Changing a nanobody against a Rhodobacterales sterol carrier family protein

The nanobody covers a largely hydrophobic surface on this Rhodobacterales sterol carrier family protein, where helices bearing methionines and a phenylalanine lie beside a strand and a short loop. Every structure and outcome here is a computational prediction, with no experimental test behind it.

Target sequence: MSDVMAEAEAALKAKLADADIGGTVKFDIEGEGAIMVDDGGVRQGDDAADVTLKADADTFREILDGSLNPTAAFMGGKLTVDGDMGLAMKLASELG

Starting nanobody: ELQLVESGGGLVQAGGSLTVSCAASGSNFTIYWMGWSRQAPGKERELVAEITSDGTINYADTVKGRFTISRDNAKNTLYLQMNSLKPEDTAMYYCAAVAPGSSAEIAEPYWGQGTQVTVSG

Predicted complex (target, then binder):
């Protein structure tokens, strides 16, 4: 359980090292916890955000390892987006 | 509000060609992603081709080399040129888009109504 959160945090740090997010994004990993991402970096936490991306751990793992297109996950209902869709799409381009 | 209207579907013989179109209408907006999906009877909807605002294009392996996605920004129209059609390509073809949303709670994708493509033989 805790390994999922550490793995996700590390993957997001690697993927977003050079990204200009322009807001606060929350990754809500169903049954595990939340990870916060902003221009200050990546950390575990469950705070207020401009957009929340919610999915199960397997979906996030597939997105972060590149085997699942984040937009396709959203279109297929595996990824829920609540809040600033523009920020979500900008983030999706950085993860892809 | 973004509206997507597909057209150009029809009946075609195996080995034939067909182009389907998706006209996007609404206020001026940034479209981050557009794509074509298809759904055959009894099957799940399958992403066939996609194009992002920066021009990145991807195809499903089952259609690579046969289908071409393109966009005409002046007409706000997305195209899917389908060549060397097979009976397995028979499906309802849906246009989809992601654009800046203002949804109060959960964002939803924009979908068209679909256009039927039937490949005989």
């Amino acid at each position: 359980m805790s390994d999922v959160m550490a793995e996700a945090e590390a993957a997001l740090k690697a993927k977003l090292a050079d990204a200009d997010i322009g807001g606060t994004v929350k990754f809500d990993i169903e049954g595990e916890g939340a990870i916060m991402v902003d221009d200050g970096g990546v950390r575990q936490g469950d705070d207020a955000a401009d957009v929340t991306l919610k999915a199960d751990a397997d979906t996030f793992r597939e997105i972060l390892d590149g085997s699942l297109n984040p937009t396709a996950a959203f279109m297929g209902g595996k990824l829920t987006v609540d809040g600033d869709m523009g920020l979500a799409m900008k983030l999706a381009s950085e993860l892809g | 509000e973004l509206q997507l209207v597909e057209s150009g579907g029809g009946l075609v013989q195996a080995g034939g060609s067909l182009t389907v179109s998706c006209a996007a209408s609404g206020s001026n907006f940034t479209i981050y992603w557009m794509g074509w999906s298809r759904q055959a009877p009894g099957k799940e909807r399958e992403l066939v081709a996609e194009i992002t605002s920066d021009g990145t294009i991807n195809y499903a392996d089952t259609v690579k080399g046969r289908f071409t996605i393109s966009r005409d920004n002046a007409k706000n129209t997305l195209y899917l040129q389908m060549n060397s059609l097979k009976p397995e390509d028979t499906a309802m073809y849906y246009c989809a888009a992601v654009a800046p949303g203002s949804s109060a709670e959960i964002a939803e994708p924009y979908w068209g109504q679909g256009t039927q493509v039937t490949v005989s033989g």

Numbering runs sequentially along each chain, without an antibody scheme. Initially, the binder's CDR1 sets Tyr32 against target Gly86 and Met89, and Trp33 against target Thr71 and Met75. Glu50 of CDR2 hydrogen-bonds to target Asn69. In CDR3, Val98, Ala107 and Pro109 gather around target Phe74, while framework Trp111 meets target Met75. All changes are in the binder, and each mutant is compared with its parent, the best design so far.

1. Tyr32→Ile lowers predicted affinity. The CDR1 tyrosine rests on target Gly86 and Met89, and the smaller, branched isoleucine may cover them less well in this parent. The mutant cannot be placed reliably, so its contacts are unknown.

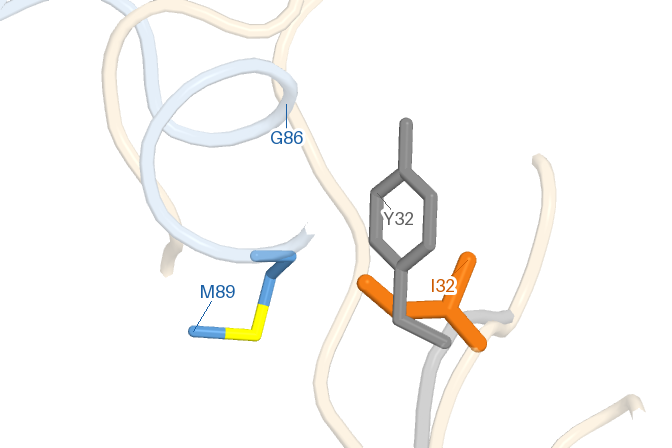
Tyr32→Ile on the parent's pose, with the old side chain gray, the new one orange, and target Gly86 and Met89 blue. Here and below, any dashes link polar atoms that lie close in one sampled model; a bond that most other predictions lack is treated as absent in the text.

2. With Asp54→Gly, Ala104→Ser and Glu105→Thr, predicted affinity is lower. Asp54 in CDR2 and Ala104 in CDR3 have no lasting contacts, and Glu105 only brushes target Val81, Asp82 and Gly83. No dependable pose emerges, and these faint contacts do not explain the loss.

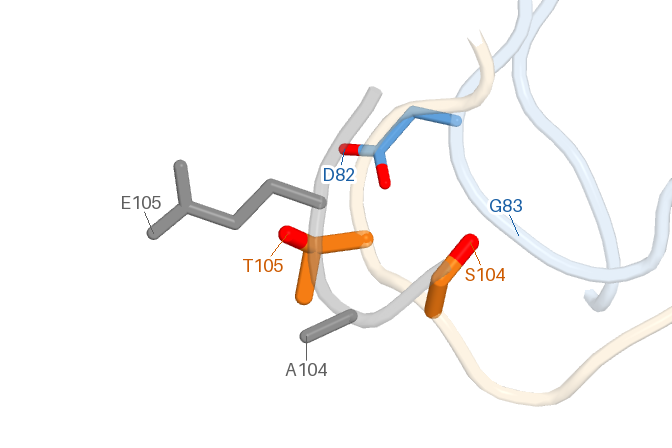
Glu105→Thr and Ala104→Ser, with target Asp82 and Gly83.

3. Tyr32→Arg, Trp33→Tyr and Glu50→Asp give much lower predicted affinity. The binder's placement becomes uncertain. A charge beside target Met89, a smaller ring over Thr71 and Met75, or a shorter reach toward Asn69 could each contribute.

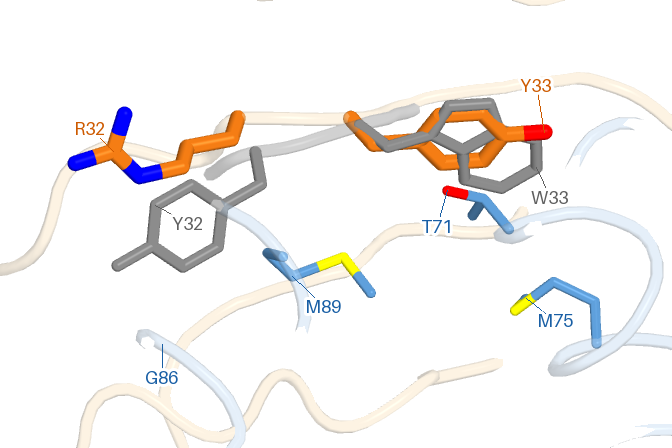
Trp33→Tyr and Tyr32→Arg on the parent's pose, with target Thr71, Met75, Gly86 and Met89.

4. Val98→Met, Glu105→Thr and Ala107→Trp give higher predicted affinity, and this CDR3 mutant becomes the parent. Met98 keeps valine's contacts with target Phe74 and Met85, gives up Met89 and reaches Thr71 and Met75. Thr105 hydrogen-bonds to target Asp82 and pairs backbones with Gly83. Trp107 retains alanine's contacts with target Phe74 and Val81, including the backbone bond to Val81, and adds Met85 and a hydrogen bond to the Gly83 backbone. Fuller packing and new hydrogen bonds probably both help, though this mutant cannot apportion the credit.

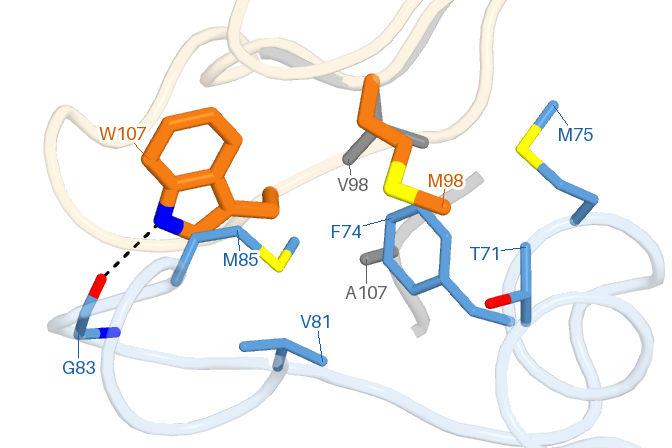
Val98→Met and Ala107→Trp on the mutant's pose, with target Thr71, Phe74, Met75, Val81, Gly83 and Met85.

5. After Thr105→Asn, Ile106→Leu and Pro109→Thr, predicted affinity is far lower. In the parent, Thr105 bonds to target Asp82 and Gly83, Ile106 leans on Asp82, and Pro109 lies against Phe74 and Met75. The mutant has no trustworthy pose, perhaps because CDR3 loses its shape.

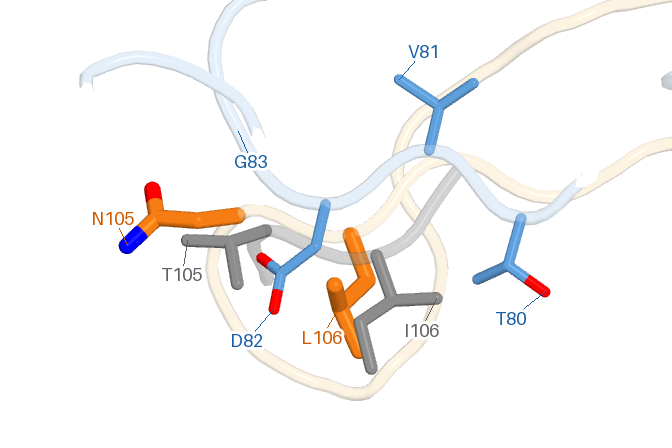
Thr105→Asn and Ile106→Leu on the parent's pose, with target Thr80 through Gly83.

6. Thr105→Asn, Ile106→His and Pro109→Leu lower predicted affinity sharply. The same contacts are at stake, and placement is again unclear. Threonine, isoleucine and especially proline restrict the backbone, so replacing them together may loosen the loop.

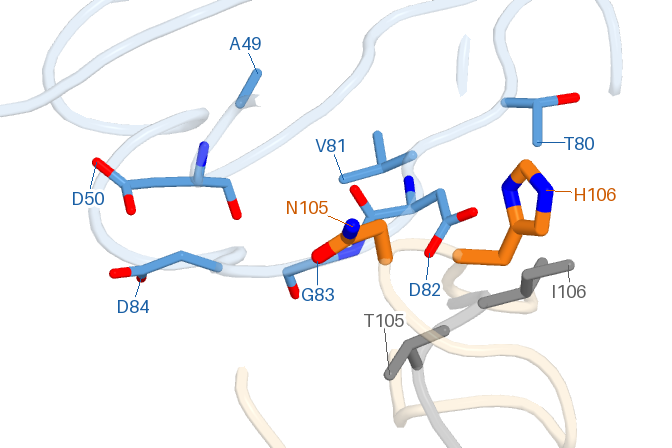
Thr105→Asn and Ile106→His on the parent's pose, with target Ala49, Asp50 and Thr80 through Asp84.

7. Tyr32→Ile, made in the current parent, raises predicted affinity and is kept. Tyrosine now touches target Met85 and Gly86, whereas isoleucine meets Met85 and Met89, a good match for an aliphatic side chain. The contrast with mutant 1 suggests that the altered CDR3 changes what fits in CDR1.

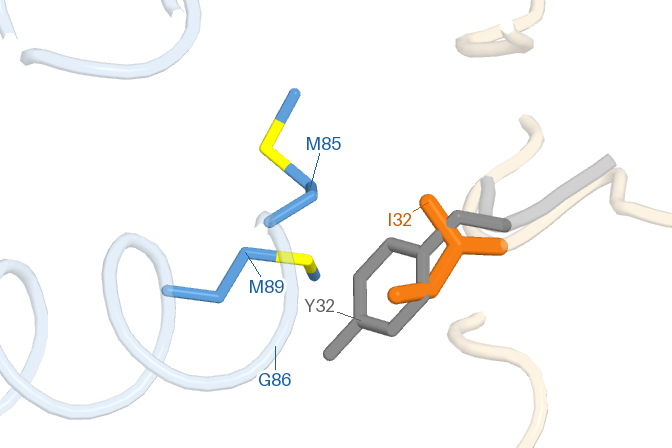
Tyr32→Ile, with target Met85, Gly86 and Met89.

8. With Pro100→Lys, predicted affinity is much higher, and the change carries forward. Neither residue makes a persistent target contact from this CDR3 position, so contacts do not explain the gain. Removing proline might let the loop settle more favorably.

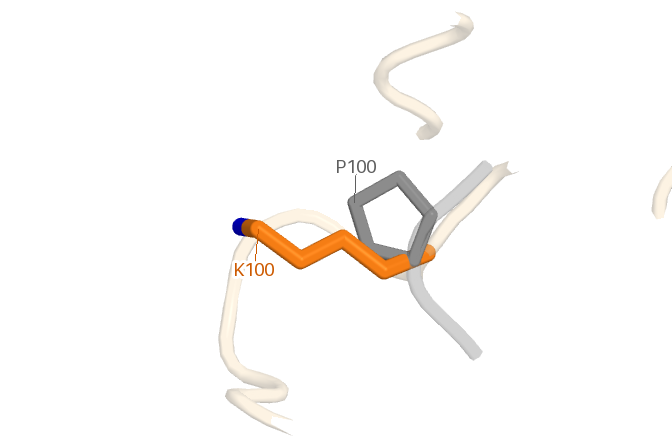
Pro100→Lys, with no target residue near enough to draw.

9. Ile32→Leu gives lower predicted affinity. Both isomers contact target Met85 and Met89, so the partners alone offer no explanation. Isoleucine's branching nearer the backbone may fit more snugly.

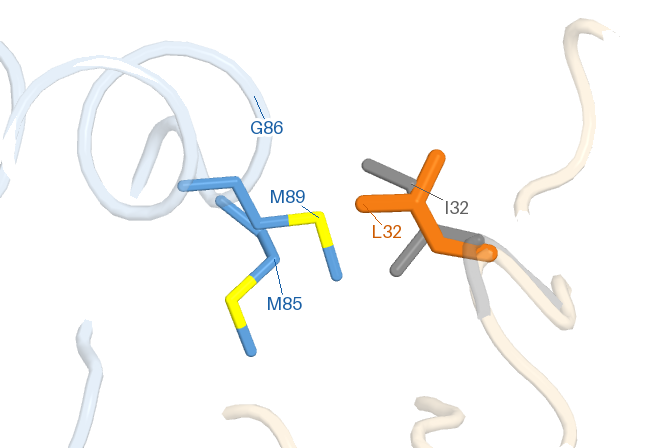
Ile32→Leu, with target Met85, Gly86 and Met89.

10. The reversion Met98→Val leaves predicted affinity far lower. Methionine spans target Thr71, Phe74 and Met75, but valine reaches only Phe74. A new contact between binder Thr52 and target Met89 does not compensate, suggesting that methionine's length matters.

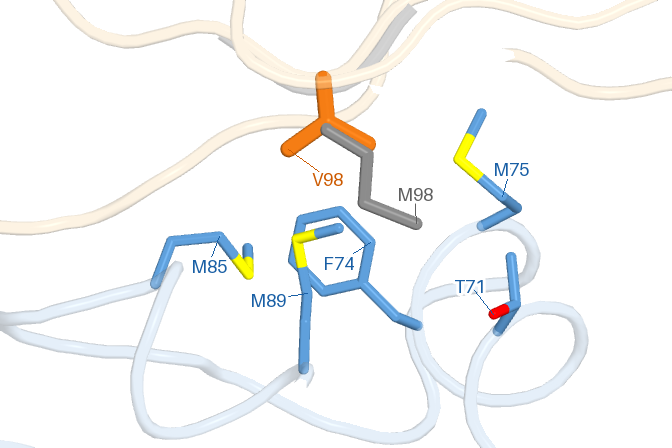
Met98→Val, with target Thr71, Phe74, Met75, Met85 and Met89.

11. For Trp107→Met, predicted affinity is much lower. Tryptophan lies against target Phe74, Val81 and Met85 and hydrogen-bonds to the Gly83 backbone. Methionine is hydrophobic too, but lacks the broad ring and its NH donor, which may be why no convincing pose remains.

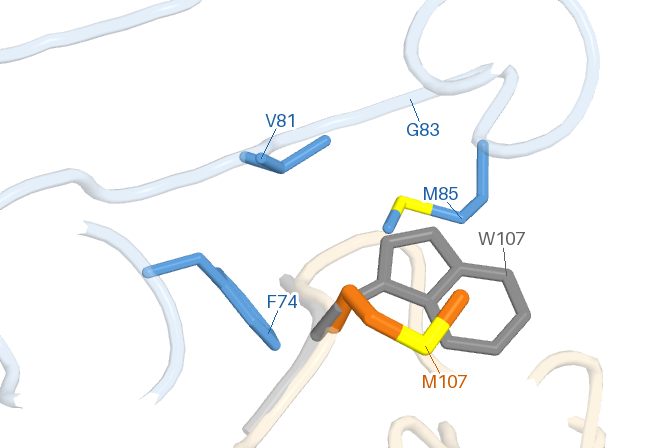
Trp107→Met, with target Phe74, Val81, Gly83 and Met85.

12. Combining Ala104→Ser, Trp107→Glu and Pro109→Ala greatly lowers predicted affinity. Ala104 has no stable partner, but Trp107 and Pro109 both touch target Phe74. A carboxylate on that nonpolar patch is a plausible cause, though the pose is unresolved and the changes cannot be separated.

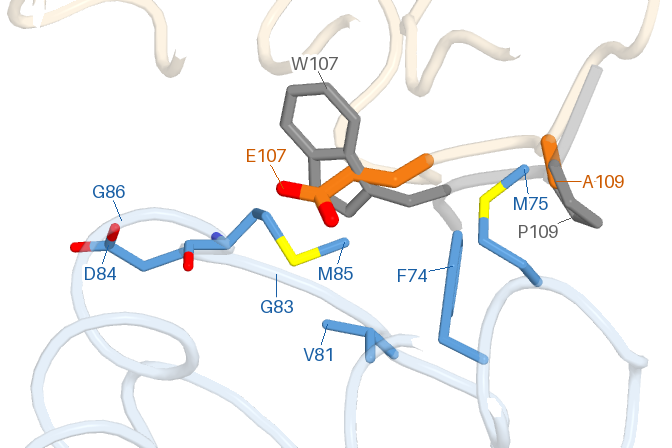
Trp107→Glu and Pro109→Ala on the parent's pose, with target Phe74, Met75, Val81 and Gly83 through Gly86.

13. Glu108→Trp results in far lower predicted affinity. This CDR3 glutamate only grazes target Phe74, so lost contact hardly accounts for the drop. The bulky ring might crowd the loop, but the mutant's placement is too uncertain to tell.

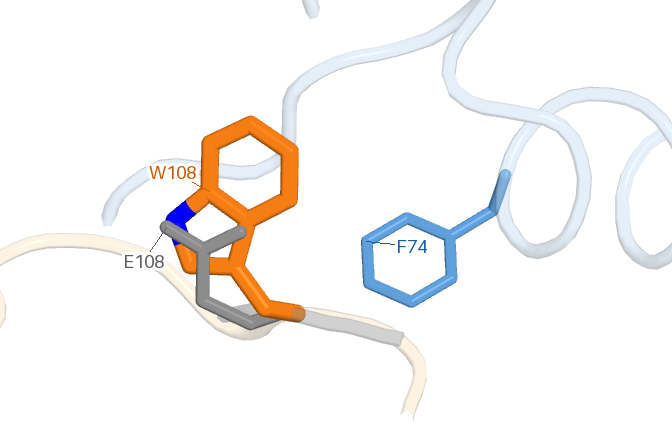
Glu108→Trp on the parent's pose, with target Phe74.

14. With Glu50→Asn, predicted affinity is about the same, and the parent stays. By now the glutamate only skims target Thr71, and asparagine has no regular contact, so there seems little to lose.

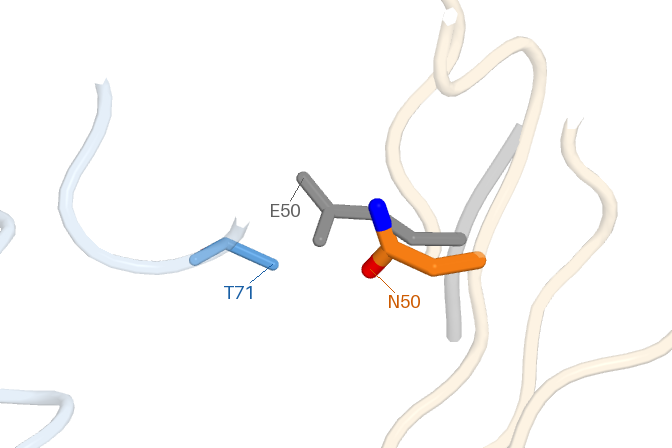
Glu50→Asn, with target Thr71.

15. Pro109→Phe makes predicted affinity much lower. Proline fits against target Phe74 and Met75, while the mutant finds no reliable pose. Phenylalanine may be too large here, and it also removes proline's backbone constraint.

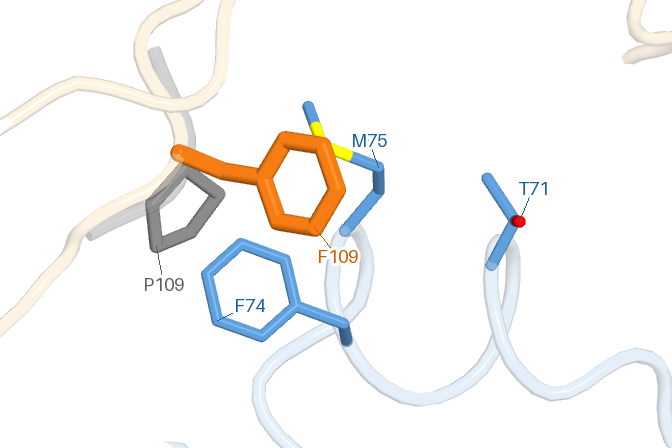
Pro109→Phe on the parent's pose, with target Thr71, Phe74 and Met75.

16. Tyr110→Trp leaves predicted affinity essentially unchanged and is not kept. Either CDR3 ring makes only glancing contact with target Met75, so the extra size apparently adds little.

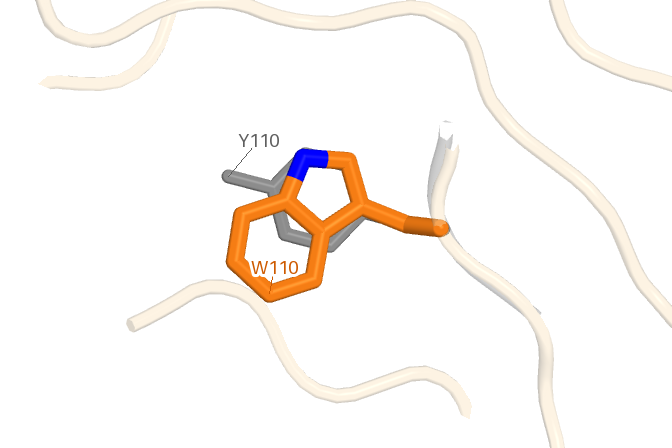
Tyr110→Trp, with no target residue near enough to draw.

17. For Met98→Tyr, predicted affinity is far lower. Tyrosine keeps target Phe74 and Met75 and trades Thr71 for Met85 and Met89. However, binder Trp33 loses target Thr71 and Met75, and binder Trp111 loses its hydrogen bond to the Met75 backbone. The rigid ring seems to gain contacts at its neighbors' expense.

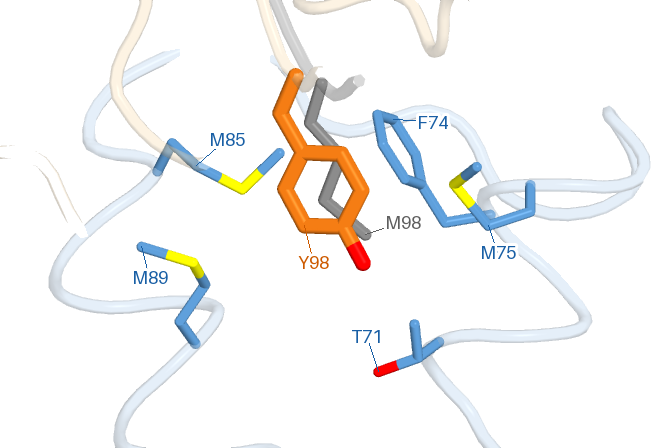
Met98→Tyr, with target Thr71, Phe74, Met75, Met85 and Met89.

18. Together, Ile32→Leu, Met98→Val and Pro109→Ala lower predicted affinity steeply. Leu32 loses target Met85 and merely brushes Gly86 and Met89. Val98 meets target Met85 instead of Thr71, Phe74 and Met75, and Ala109 retains only a faint touch on Phe74. Packing appears to loosen across the hydrophobic patch.

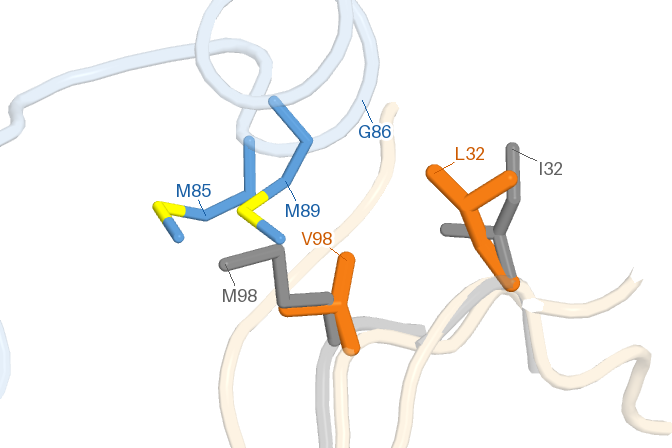
Met98→Val and Ile32→Leu on the mutant's pose, with target Met85, Gly86 and Met89.

19. The reversion Thr105→Glu gives lower predicted affinity. The backbone bond with target Gly83 survives, but the hydrogen bond to Asp82 is lost. Glutamate instead puts a negative charge close to that aspartate, which probably repels it.

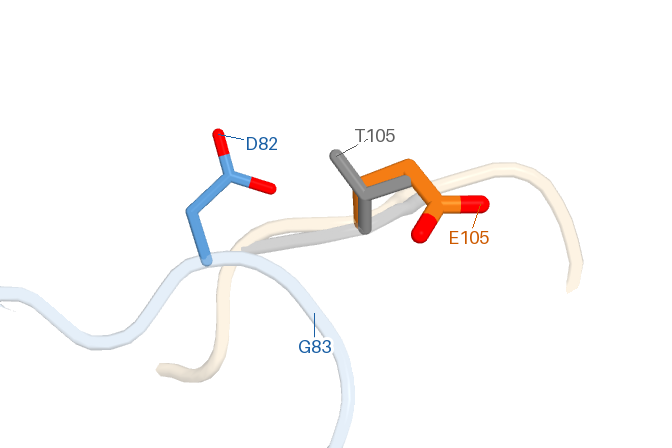
Thr105→Glu, with target Asp82 and Gly83.

The best design is mutant 8, with much higher predicted affinity than the starting nanobody. It carries Tyr32→Ile, Val98→Met, Pro100→Lys, Glu105→Thr and Ala107→Trp, and its interface is modelled with confidence.

Final sequence: ELQLVESGGGLVQAGGSLTVSCAASGSNFTIIWMGWSRQAPGKERELVAEITSDGTINYADTVKGRFTISRDNAKNTLYLQMNSLKPEDTAMYYCAAMAKGSSATIWEPYWGQGTQVTVSG

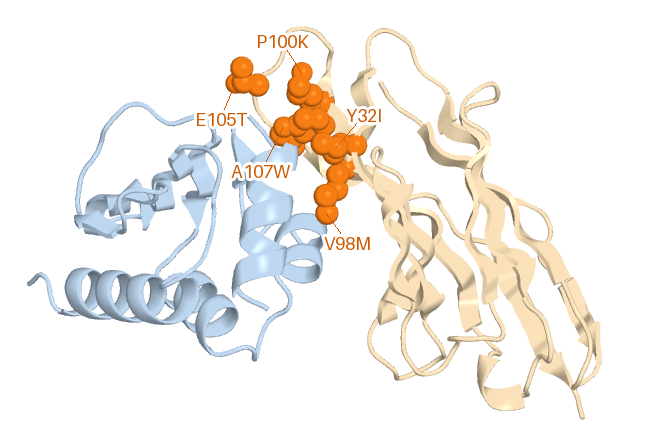
The final complex, with the target pale blue, the binder pale orange and the changed side chains as orange spheres.

The predictions favor a binder that covers target Phe74, Met75, Met85 and Met89 with closely fitted hydrophobic side chains. In CDR3, that means a long, flexible methionine at 98, a tryptophan at 107 that both packs and hydrogen-bonds, and a compact proline at 109. Isoleucine suits binder position 32, though only alongside the altered CDR3, and binder Trp33 and Trp111 complete the cover over target Met75.

Along the target's strand and loop, the predictions favor backbone bonds to Val81 and Gly83, with a small, neutral threonine at binder position 105 to partner target Asp82. They also prefer lysine to proline at binder position 100, for reasons the contacts leave open, and tolerate the changes tried at 50 and 110. They argue against an acid at 105, valine or tyrosine at 98, losing the ring at 107, and bulky aromatics at 108 or 109.